Designing a nanobody against a Pseudomonas DNA methylase

The site on this Pseudomonas DNA methylase posed a problem of mixed chemistry. Across its helices and a glycine-rich loop, nonpolar and aromatic side chains lay beside arginine, glutamate and glutamine, so a binder had to cover greasy surface without leaving polar groups buried and unpaired. All structures and binding outcomes described here were computed, and none was measured at the bench.

The target sequence, possibly a single domain of the enzyme, was: MPPKHRPLPAWHKQRARELRTTATDAEVRLWYCLRSGRLGGLKFRRQHPLPPYILDFYCEAAKLAVELDGSQHGGEDDAARTLDLEREGIMVLRFWNDQALKETEAVLQEIYRVASERIALLTL

The starting nanobody was: EVQLQASGGGLVQAGGSLRLSCAASRSLDDFLILGWYRQAPGKQRELVASIFSDGSTIYPDSVKGRFAISRDNAENTVYLQMNSLKPEDTAVYYCNTLTKDLREFWGQGTQVTVSS

The two are predicted to dock like this:
């Protein structure tokens, strides 16, 4: 009976811990920049439930989800999630955790640009 | 531990201009975001301008093209130039900062009154 798991080497445990810490720091940094209408008056919610999903950040006025991703987990799951959300009329804008930490201003400007464009379109 | 002193408010006729100042007790390089907010009676406080550490700016549509935020790092001061003022710009104006370590500070308000 073949084993279904392989134990992770110790460096994998350290790397996984580092990735979780980076994700936590990135989410906190972006939230503090988005909360209380700080980004151009846009109202974002954190950890917004939309079953079966929980959206990292959601702006109802723009029907915009903003999501932070680790470098190791993009691809097909992201595409299916995006398609499901688009069927609900929700646009998904994704950034890597490192972008949110190291290029915070550029991330915020892109969020504002996309959200503003969406709001203008949705209110026509 | 960050003190913000806003000034420059006053009474002005519609179409006029004012410049608000916000002097910080620390180097502006310590901040990620500096901003001006306003609150009119009976309304919620709202952002009117932000300037980021890289110099980029954001304005809501209500003031875009009329207001300009800027900074003077040598004097640790952030400015809000307000042009083409309208009666609906009447409010108490506050400066606000978010530090690079994610701490938020508010200044005292300065009253701006625009008469028709």
């Amino acid at each position: 009976m073949p084993p279904k798991h392989r134990p992770l080497p110790a460096w994998h445990k350290q790397r996984a811990r580092e990735l979780r810490t980076t994700a936590t720091d990135a989410e906190v940094r972006l939230w503090y920049c988005l909360r209380s209408g700080r980004l151009g008056g846009l109202k974002f919610r954190r950890q917004h439930p939309l079953p079966p999903y929980i959206l990292d950040f959601y702006c109802e006025a723009a029907k915009l989800a903003v999501e932070l991703d680790g470098s190791q987990h993009g691809g097909e799951d992201d595409a299916a999630r995006t398609l499901d959300l688009e069927r609900e009329g929700i646009m998904v804008l994704r950034f890597w955790n490192d972008q949110a930490l190291k290029e915070t201003e550029a991330v915020l400007q892109e969020i504002y640009r996309v959200a503003s464009e969406r709001i203008a379109l949705l209110t026509l | 531990e960050v003190q913000l002193q806003a000034s420059g408010g006053g009474l002005v006729q519609a179409g006029g201009s004012l410049r608000l100042s916000c002097a910080a007790s620390r180097s502006l390089d310590d901040f990620l975001i500096l901003g001006w907010y306003r609150q009119a009676p009976g309304k919620q406080r709202e952002l009117v301008a932000s300037i980021f550490s890289d110099g980029s700016t954001i304005y809501p549509d209500s003031v875009k093209g009329r207001f300009a935020i800027s900074r003077d790092n040598a004097e640790n001061t952030v400015y809000l130039q307000m042009n083409s003022l309208k009666p609906e710009d009447t409010a108490v104006y506050y400066c606000n900062t978010l530090t690079k370590d994610l701490r938020e500070f508010w200044g005292q308000g300065t009253q701006v009154t625009v008469s028709s």

Numbering ran sequentially along each chain and followed no antibody scheme. Each candidate was made from the best design so far, called the reference, and compared with it.

The first candidate combined L32A in CDR1 with I58L in CDR2. Binder L32 had only grazed target R29, C33, T104 and E105, while I58 had rested against target L39, Q109 and Y112. The result was a predicted loss. The nanobody adopted a different pose, with A32 brushing target V28 and L58 brushing target C33, T104 and E105. Leaving the original packing site probably cost it, though neither edit could be singled out.

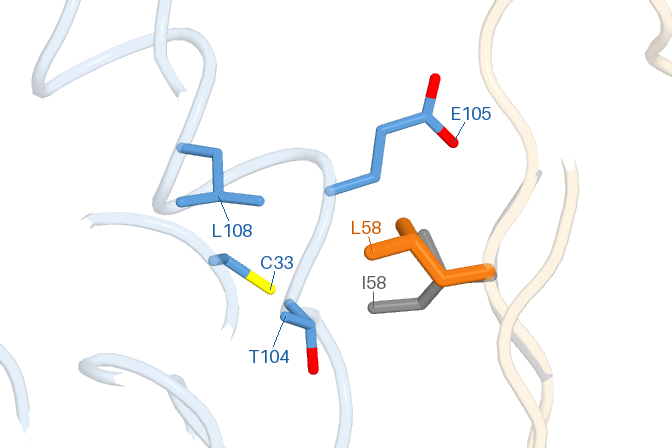
I58L is shown near target C33, T104, E105 and L108, with the old binder laid onto the new pose, the old side chain gray, the new one orange and target residues blue. Each close-up shows one of several predicted models, with close polar atoms joined by dashes; the text follows the consensus of the predictions, so the two can differ.

The next candidate carried F52L in CDR2 and K100F in CDR3. Binder F52 had lain against target E105 and L108, and K100 had just reached target R29. It scored above the start and became the reference, carrying both edits forward. L52 kept the same partners, and F100 still made only glancing contact with R29. Leucine may have fitted better, or removing a positive charge near arginine may have helped, but the contacts did not settle it.

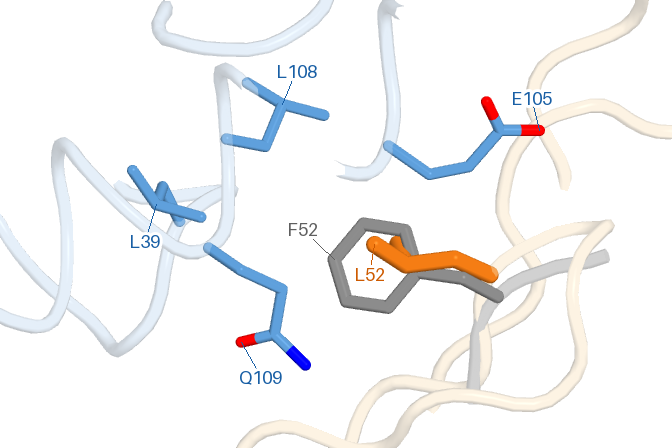
F52L is shown among target L39, E105, L108 and Q109.

S53K replaced a CDR2 serine that had hydrogen-bonded to target E105. This candidate scored below the reference. K53 formed a backbone hydrogen bond with E105 but no salt bridge, and binder I58 picked up contact with target L39. A short hydroxyl side chain apparently suited this glutamate better than a long, flexible one of opposite charge.

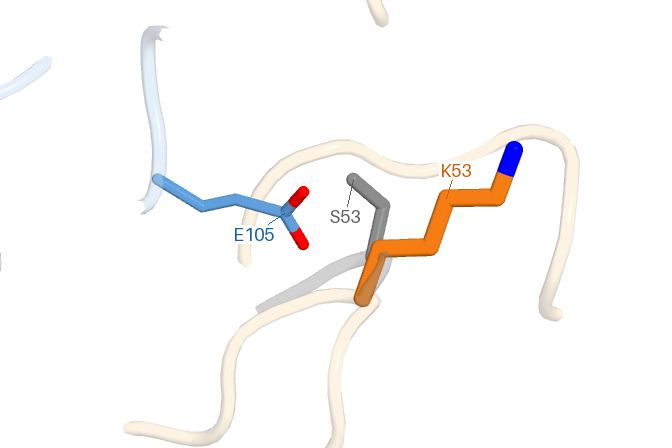
S53K is shown beside target E105.

I33P and S53A came together. Binder I33, in CDR1, had nestled against target C33 and R38, while S53 had bonded to target E105. A large predicted loss followed, and the nanobody could not be placed reliably. Proline restricts the backbone and alanine lacks a hydroxyl, so either edit could have been responsible.

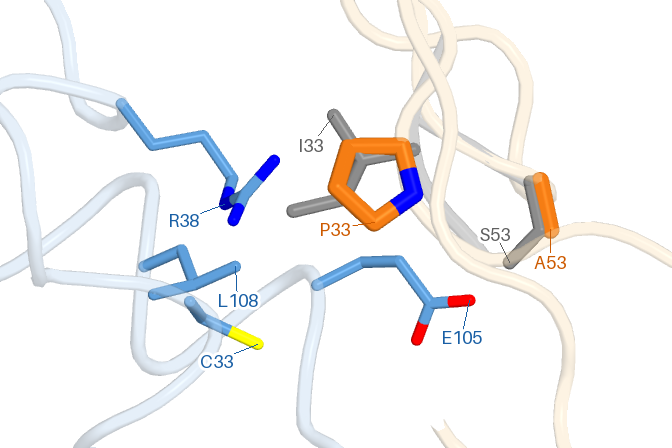
I33P and S53A are overlaid on the earlier pose, with target C33, R38, E105 and L108.

Another candidate paired L32I with the CDR2 edit D54G. In the reference, binder L32 touched target T104 and D54 lay against target E105. The prediction was essentially unchanged, and neither edit was kept. I32 leaned on target C33 instead, G54 made a backbone hydrogen bond with E105, and binder I58 reached target L39. The new contacts seemed to be an even trade for the old.

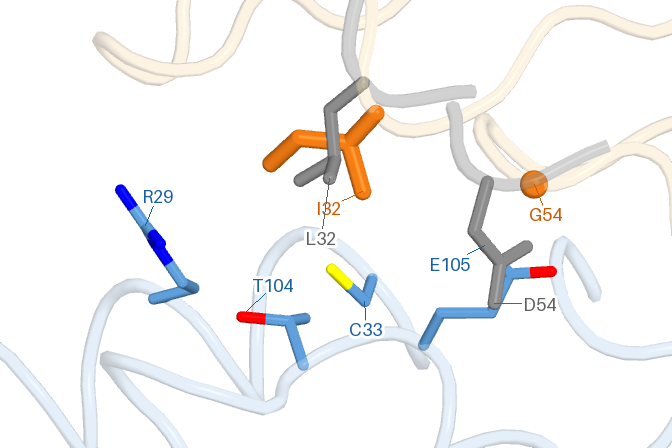
L32I and D54G appear with target R29, C33, T104 and E105.

L98G and F100Y both altered CDR3, where L98 had sat against target Y32, C33 and R38 and F100 had skimmed target R29. The candidate scored far below the reference. No dependable pose emerged. Glycine would remove the leucine's nonpolar surface and loosen the loop, a plausible cause that could not be separated from the added tyrosine hydroxyl.

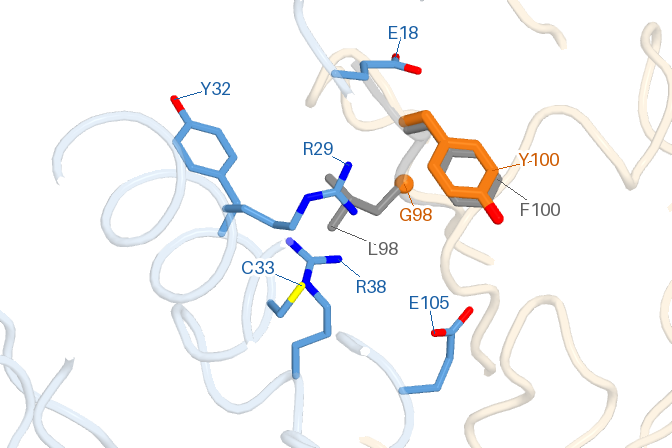
L98G and F100Y are overlaid on the earlier pose, near target R29, Y32, C33 and R38.

S56T changed a CDR2 serine that both touched and hydrogen-bonded to target Q109. It brought a predicted gain, and this candidate became the reference. T56 preserved both interactions, while binder framework residue L47 gained contact with target R38. Threonine retains the hydroxyl and adds a methyl group, which may have improved the fit or steadied the hydrogen bond.

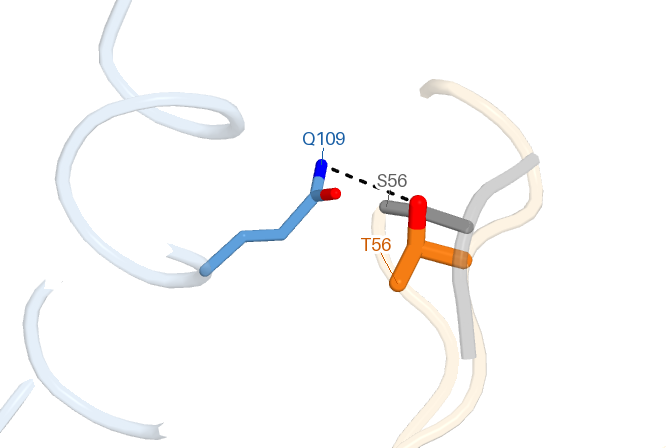
S56T is shown beside target Q109.

I33F and L102Y introduced aromatic rings. Binder I33 had contacted target C33 and R38, and L102, in CDR3, had covered target V28, R29 and Y32. The predicted loss was large, with no trustworthy placement of the binder. One or both rings may have been too bulky for surfaces that had accommodated aliphatic side chains.

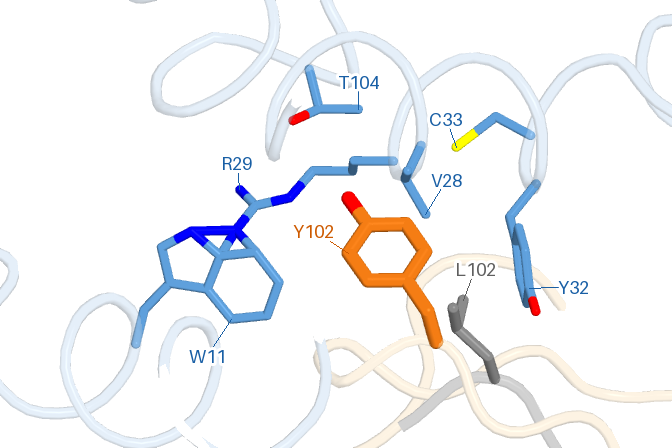
L102Y appears with target W11, V28, R29, Y32, C33 and T104.

S53V returned to the binder serine that hydrogen-bonded to target E105. This edit alone put the candidate far below the reference. V53 pressed against E105 without bonding to it. The likely penalty came from setting a branched, nonpolar group against a carboxylate while taking away its polar partner.

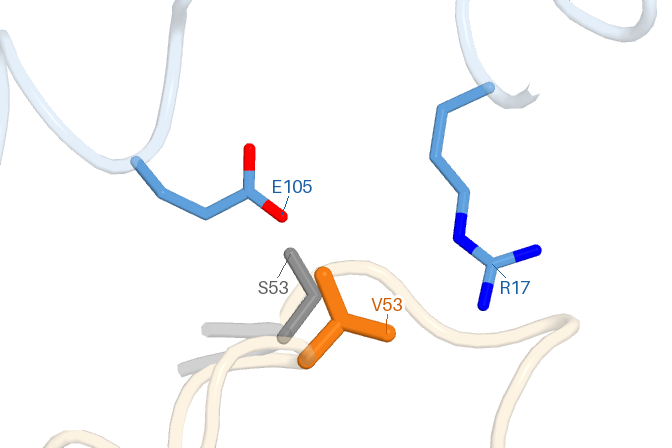
S53V is shown with target R17 and E105, the old binder laid onto the new pose.

D54G was then tried alone, at a point when binder D54 touched target E105 and hydrogen-bonded to target Q109. The candidate scored about level with the reference and was not retained. G54 formed a backbone hydrogen bond with E105, and binder T56 also bonded to that glutamate. The aspartate appeared dispensable, perhaps because these bonds made up for its removal.

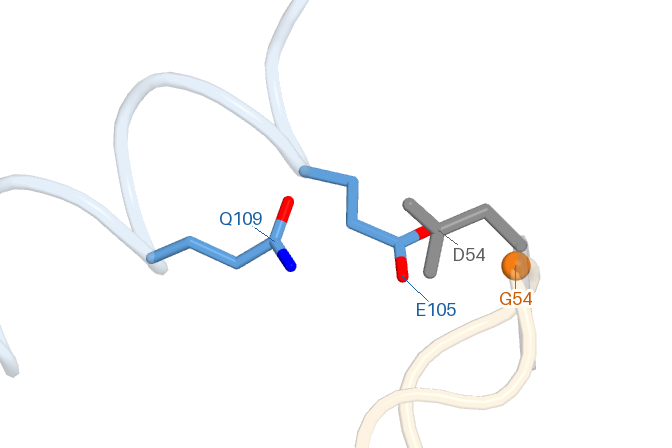
D54G is shown with target E105 and Q109.

L98M exchanged the binder leucine lying against target Y32, C33 and R38 for another nonpolar residue. The outcome was a large predicted loss. M98 kept only Y32, although binder framework residue Y37 gained a hydrogen bond to target R38. Hydrophobicity alone seemed insufficient here: branched leucine probably filled the patch in a way that the more flexible, unbranched methionine did not.

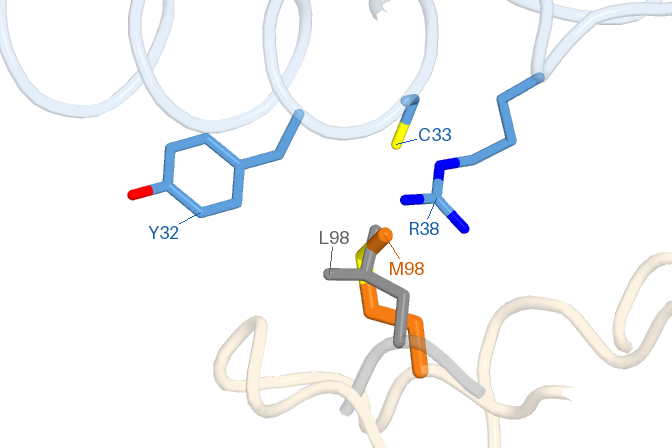
L98M appears with target Y32, C33 and R38.

L32E and I33L edited neighbors in CDR1, which had touched target T104 and target C33 and R38, respectively. Together they scored below the reference. E32 kept T104 and formed salt bridges with target R20 and R29, but also sat close to the negative charge of target E105. L33 retained the isoleucine's partners, and binder F100 gained target A16, L19 and R20. Repulsion, the cost of stripping water from a charge, or altered shape at binder position 33 may have outweighed the additions.

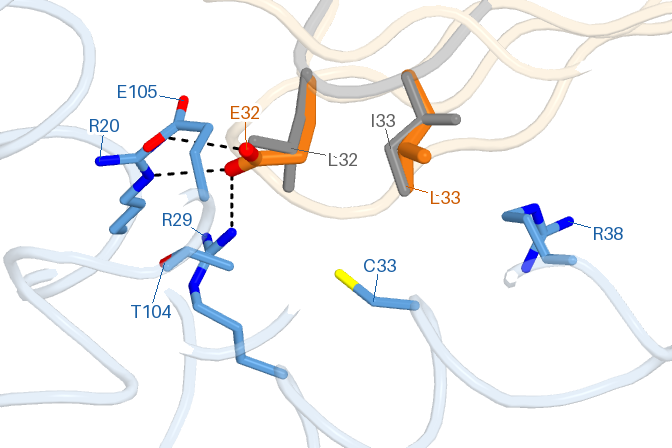
L32E and I33L are shown with target R20, R29, C33, R38, T104 and E105, the old binder laid onto the new pose.

L52V and L102G shortened two binder leucines, the former in contact with target E105 and L108 and the latter with target V28, R29 and Y32. This candidate fell far below the reference, and its modelled position was uncertain. Lost nonpolar coverage was a reasonable explanation, although the share of each edit remained unknown.

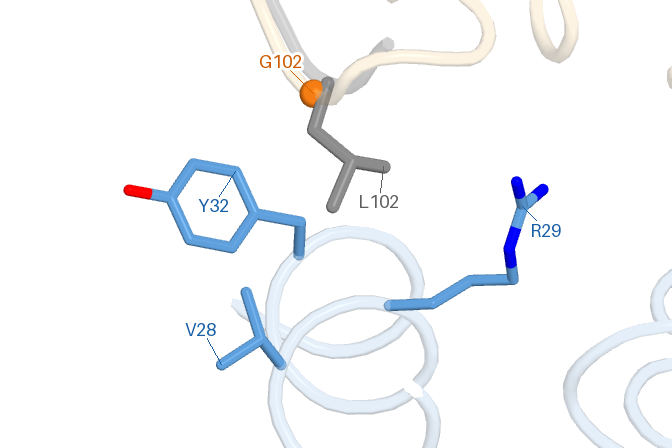
L102G is overlaid on the earlier pose, with target V28, R29 and Y32.

L32G was combined with F100L. Binder L32 had rested on target T104, and F100 by now shared a backbone hydrogen bond with target R29. A large predicted loss resulted, without a reliable complex to inspect. Leucine could in principle make the same backbone bond, so the cause may have been a more mobile CDR1, lost side-chain bulk, or both.

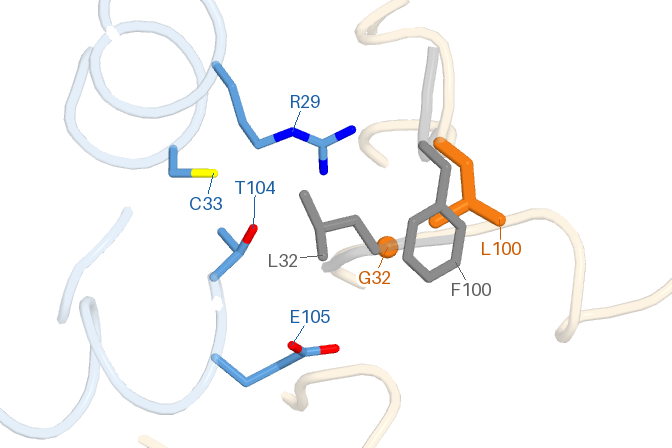
L32G and F100L are overlaid on the earlier pose, with target R29, C33, T104 and E105.

S53K and L98E placed charges where binder S53 had bonded to target E105 and L98 had met target Y32, C33 and R38. The pair scored far below the reference and yielded no credible pose. S53K alone had done less damage in an earlier reference, suggesting that glutamate was a poor substitute for the leucine even with an arginine nearby.

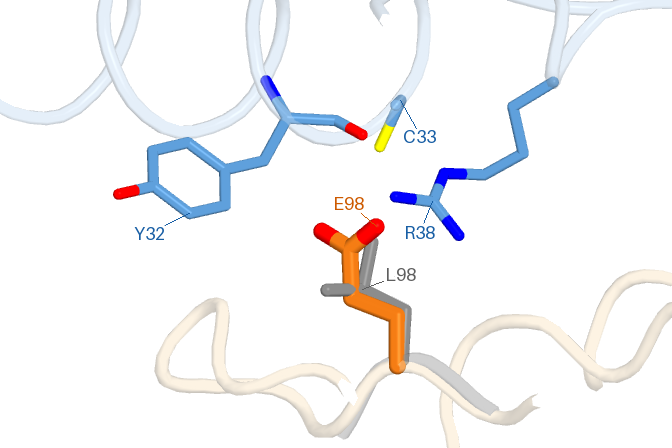
L98E is overlaid on the earlier pose, with target Y32, C33 and R38.

L52M and D54S both changed CDR2. Binder L52 had contacted target E105 and L108, while D54 had touched E105 and bonded to target Q109. There was no appreciable predicted change, so the reference stood. M52 kept the leucine's partners, S54 bonded to E105 through both side chain and backbone, and binder S53 added a backbone bond to it. These gains may have been offset elsewhere, as binder L32 lost target T104 and binder S50 lost its hydrogen bond to the backbone of target R38.

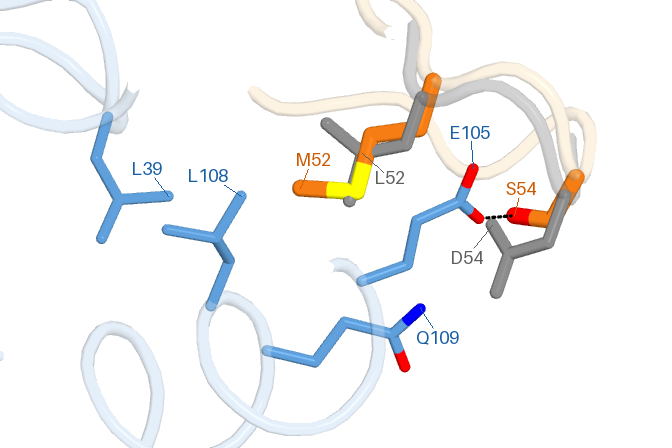
L52M and D54S appear with target L39, E105, L108 and Q109.

L34M was paired with I58L. Binder L34, in CDR1, had made no persistent target contact, and I58 lay against target Y112. The candidate gave a predicted gain and became the reference. M34 likewise had no lasting contact, while L58 touched both target L39 and Y112. In the binder framework, Y37 settled against target S36 and bonded to its backbone, and L47 reached target G41. Closer seating on the target loop probably helped, though either edit could have caused it. The earlier loss involving I58L thus seemed to reflect its pairing with L32A or its different background.

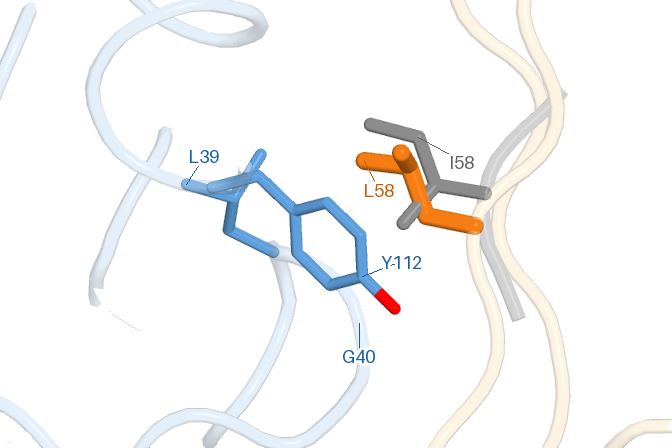
I58L is shown with target L39, G40 and Y112.

That candidate was the best design overall. It carried L34M, F52L, S56T, I58L and K100F, scored far above the start, and had a confidently predicted interface.

Its sequence was: EVQLQASGGGLVQAGGSLRLSCAASRSLDDFLIMGWYRQAPGKQRELVASILSDGTTLYPDSVKGRFAISRDNAENTVYLQMNSLKPEDTAVYYCNTLTFDLREFWGQGTQVTVSS

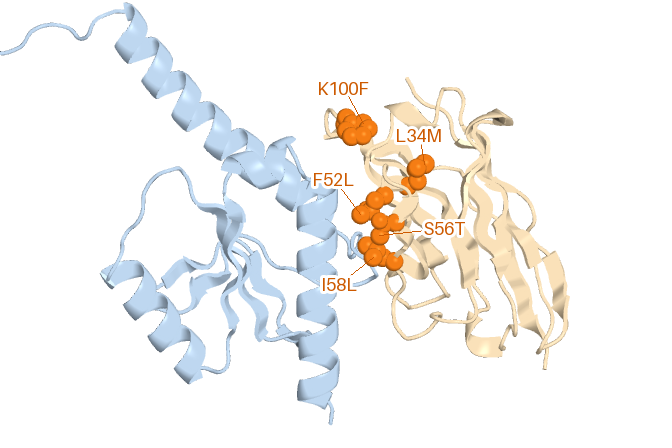
The whole final complex is shown with the target pale blue, the binder pale orange and the side chains that differ from the start as orange spheres.

The predictions favored a binder that covered the target's V28, R29, Y32, C33 and R38 with branched aliphatic side chains, supplied by I33, L98 and L102. The evidence was clearest for L98, where even methionine brought a large predicted loss; positions 33 and 102 were edited only in pairs. Target R38 also had polar partners in the model: a salt bridge from binder E104, a hydrogen bond from N96 and a bond to its backbone from S50, none of them tested by an edit.

Around target E105 and Q109, the predictions favored small hydroxyl side chains, with serine at binder position 53 and threonine at 56. Position 54 tolerated aspartate, glycine or serine, and 52 accepted leucine or, alongside D54S, methionine. Binder L58, introduced with M34, covered target L39 and Y112, while framework Y37 and L47 lay along the target loop.

The predictions went against lysine or valine at binder position 53 and against every tested replacement of L98. They also disfavored candidates with glycine at 32 or 102, proline at 33, or aromatic rings at 33 and 102. Preserving side-chain shape and existing hydrogen bonds generally fared better than adding a charge to match a nearby target residue.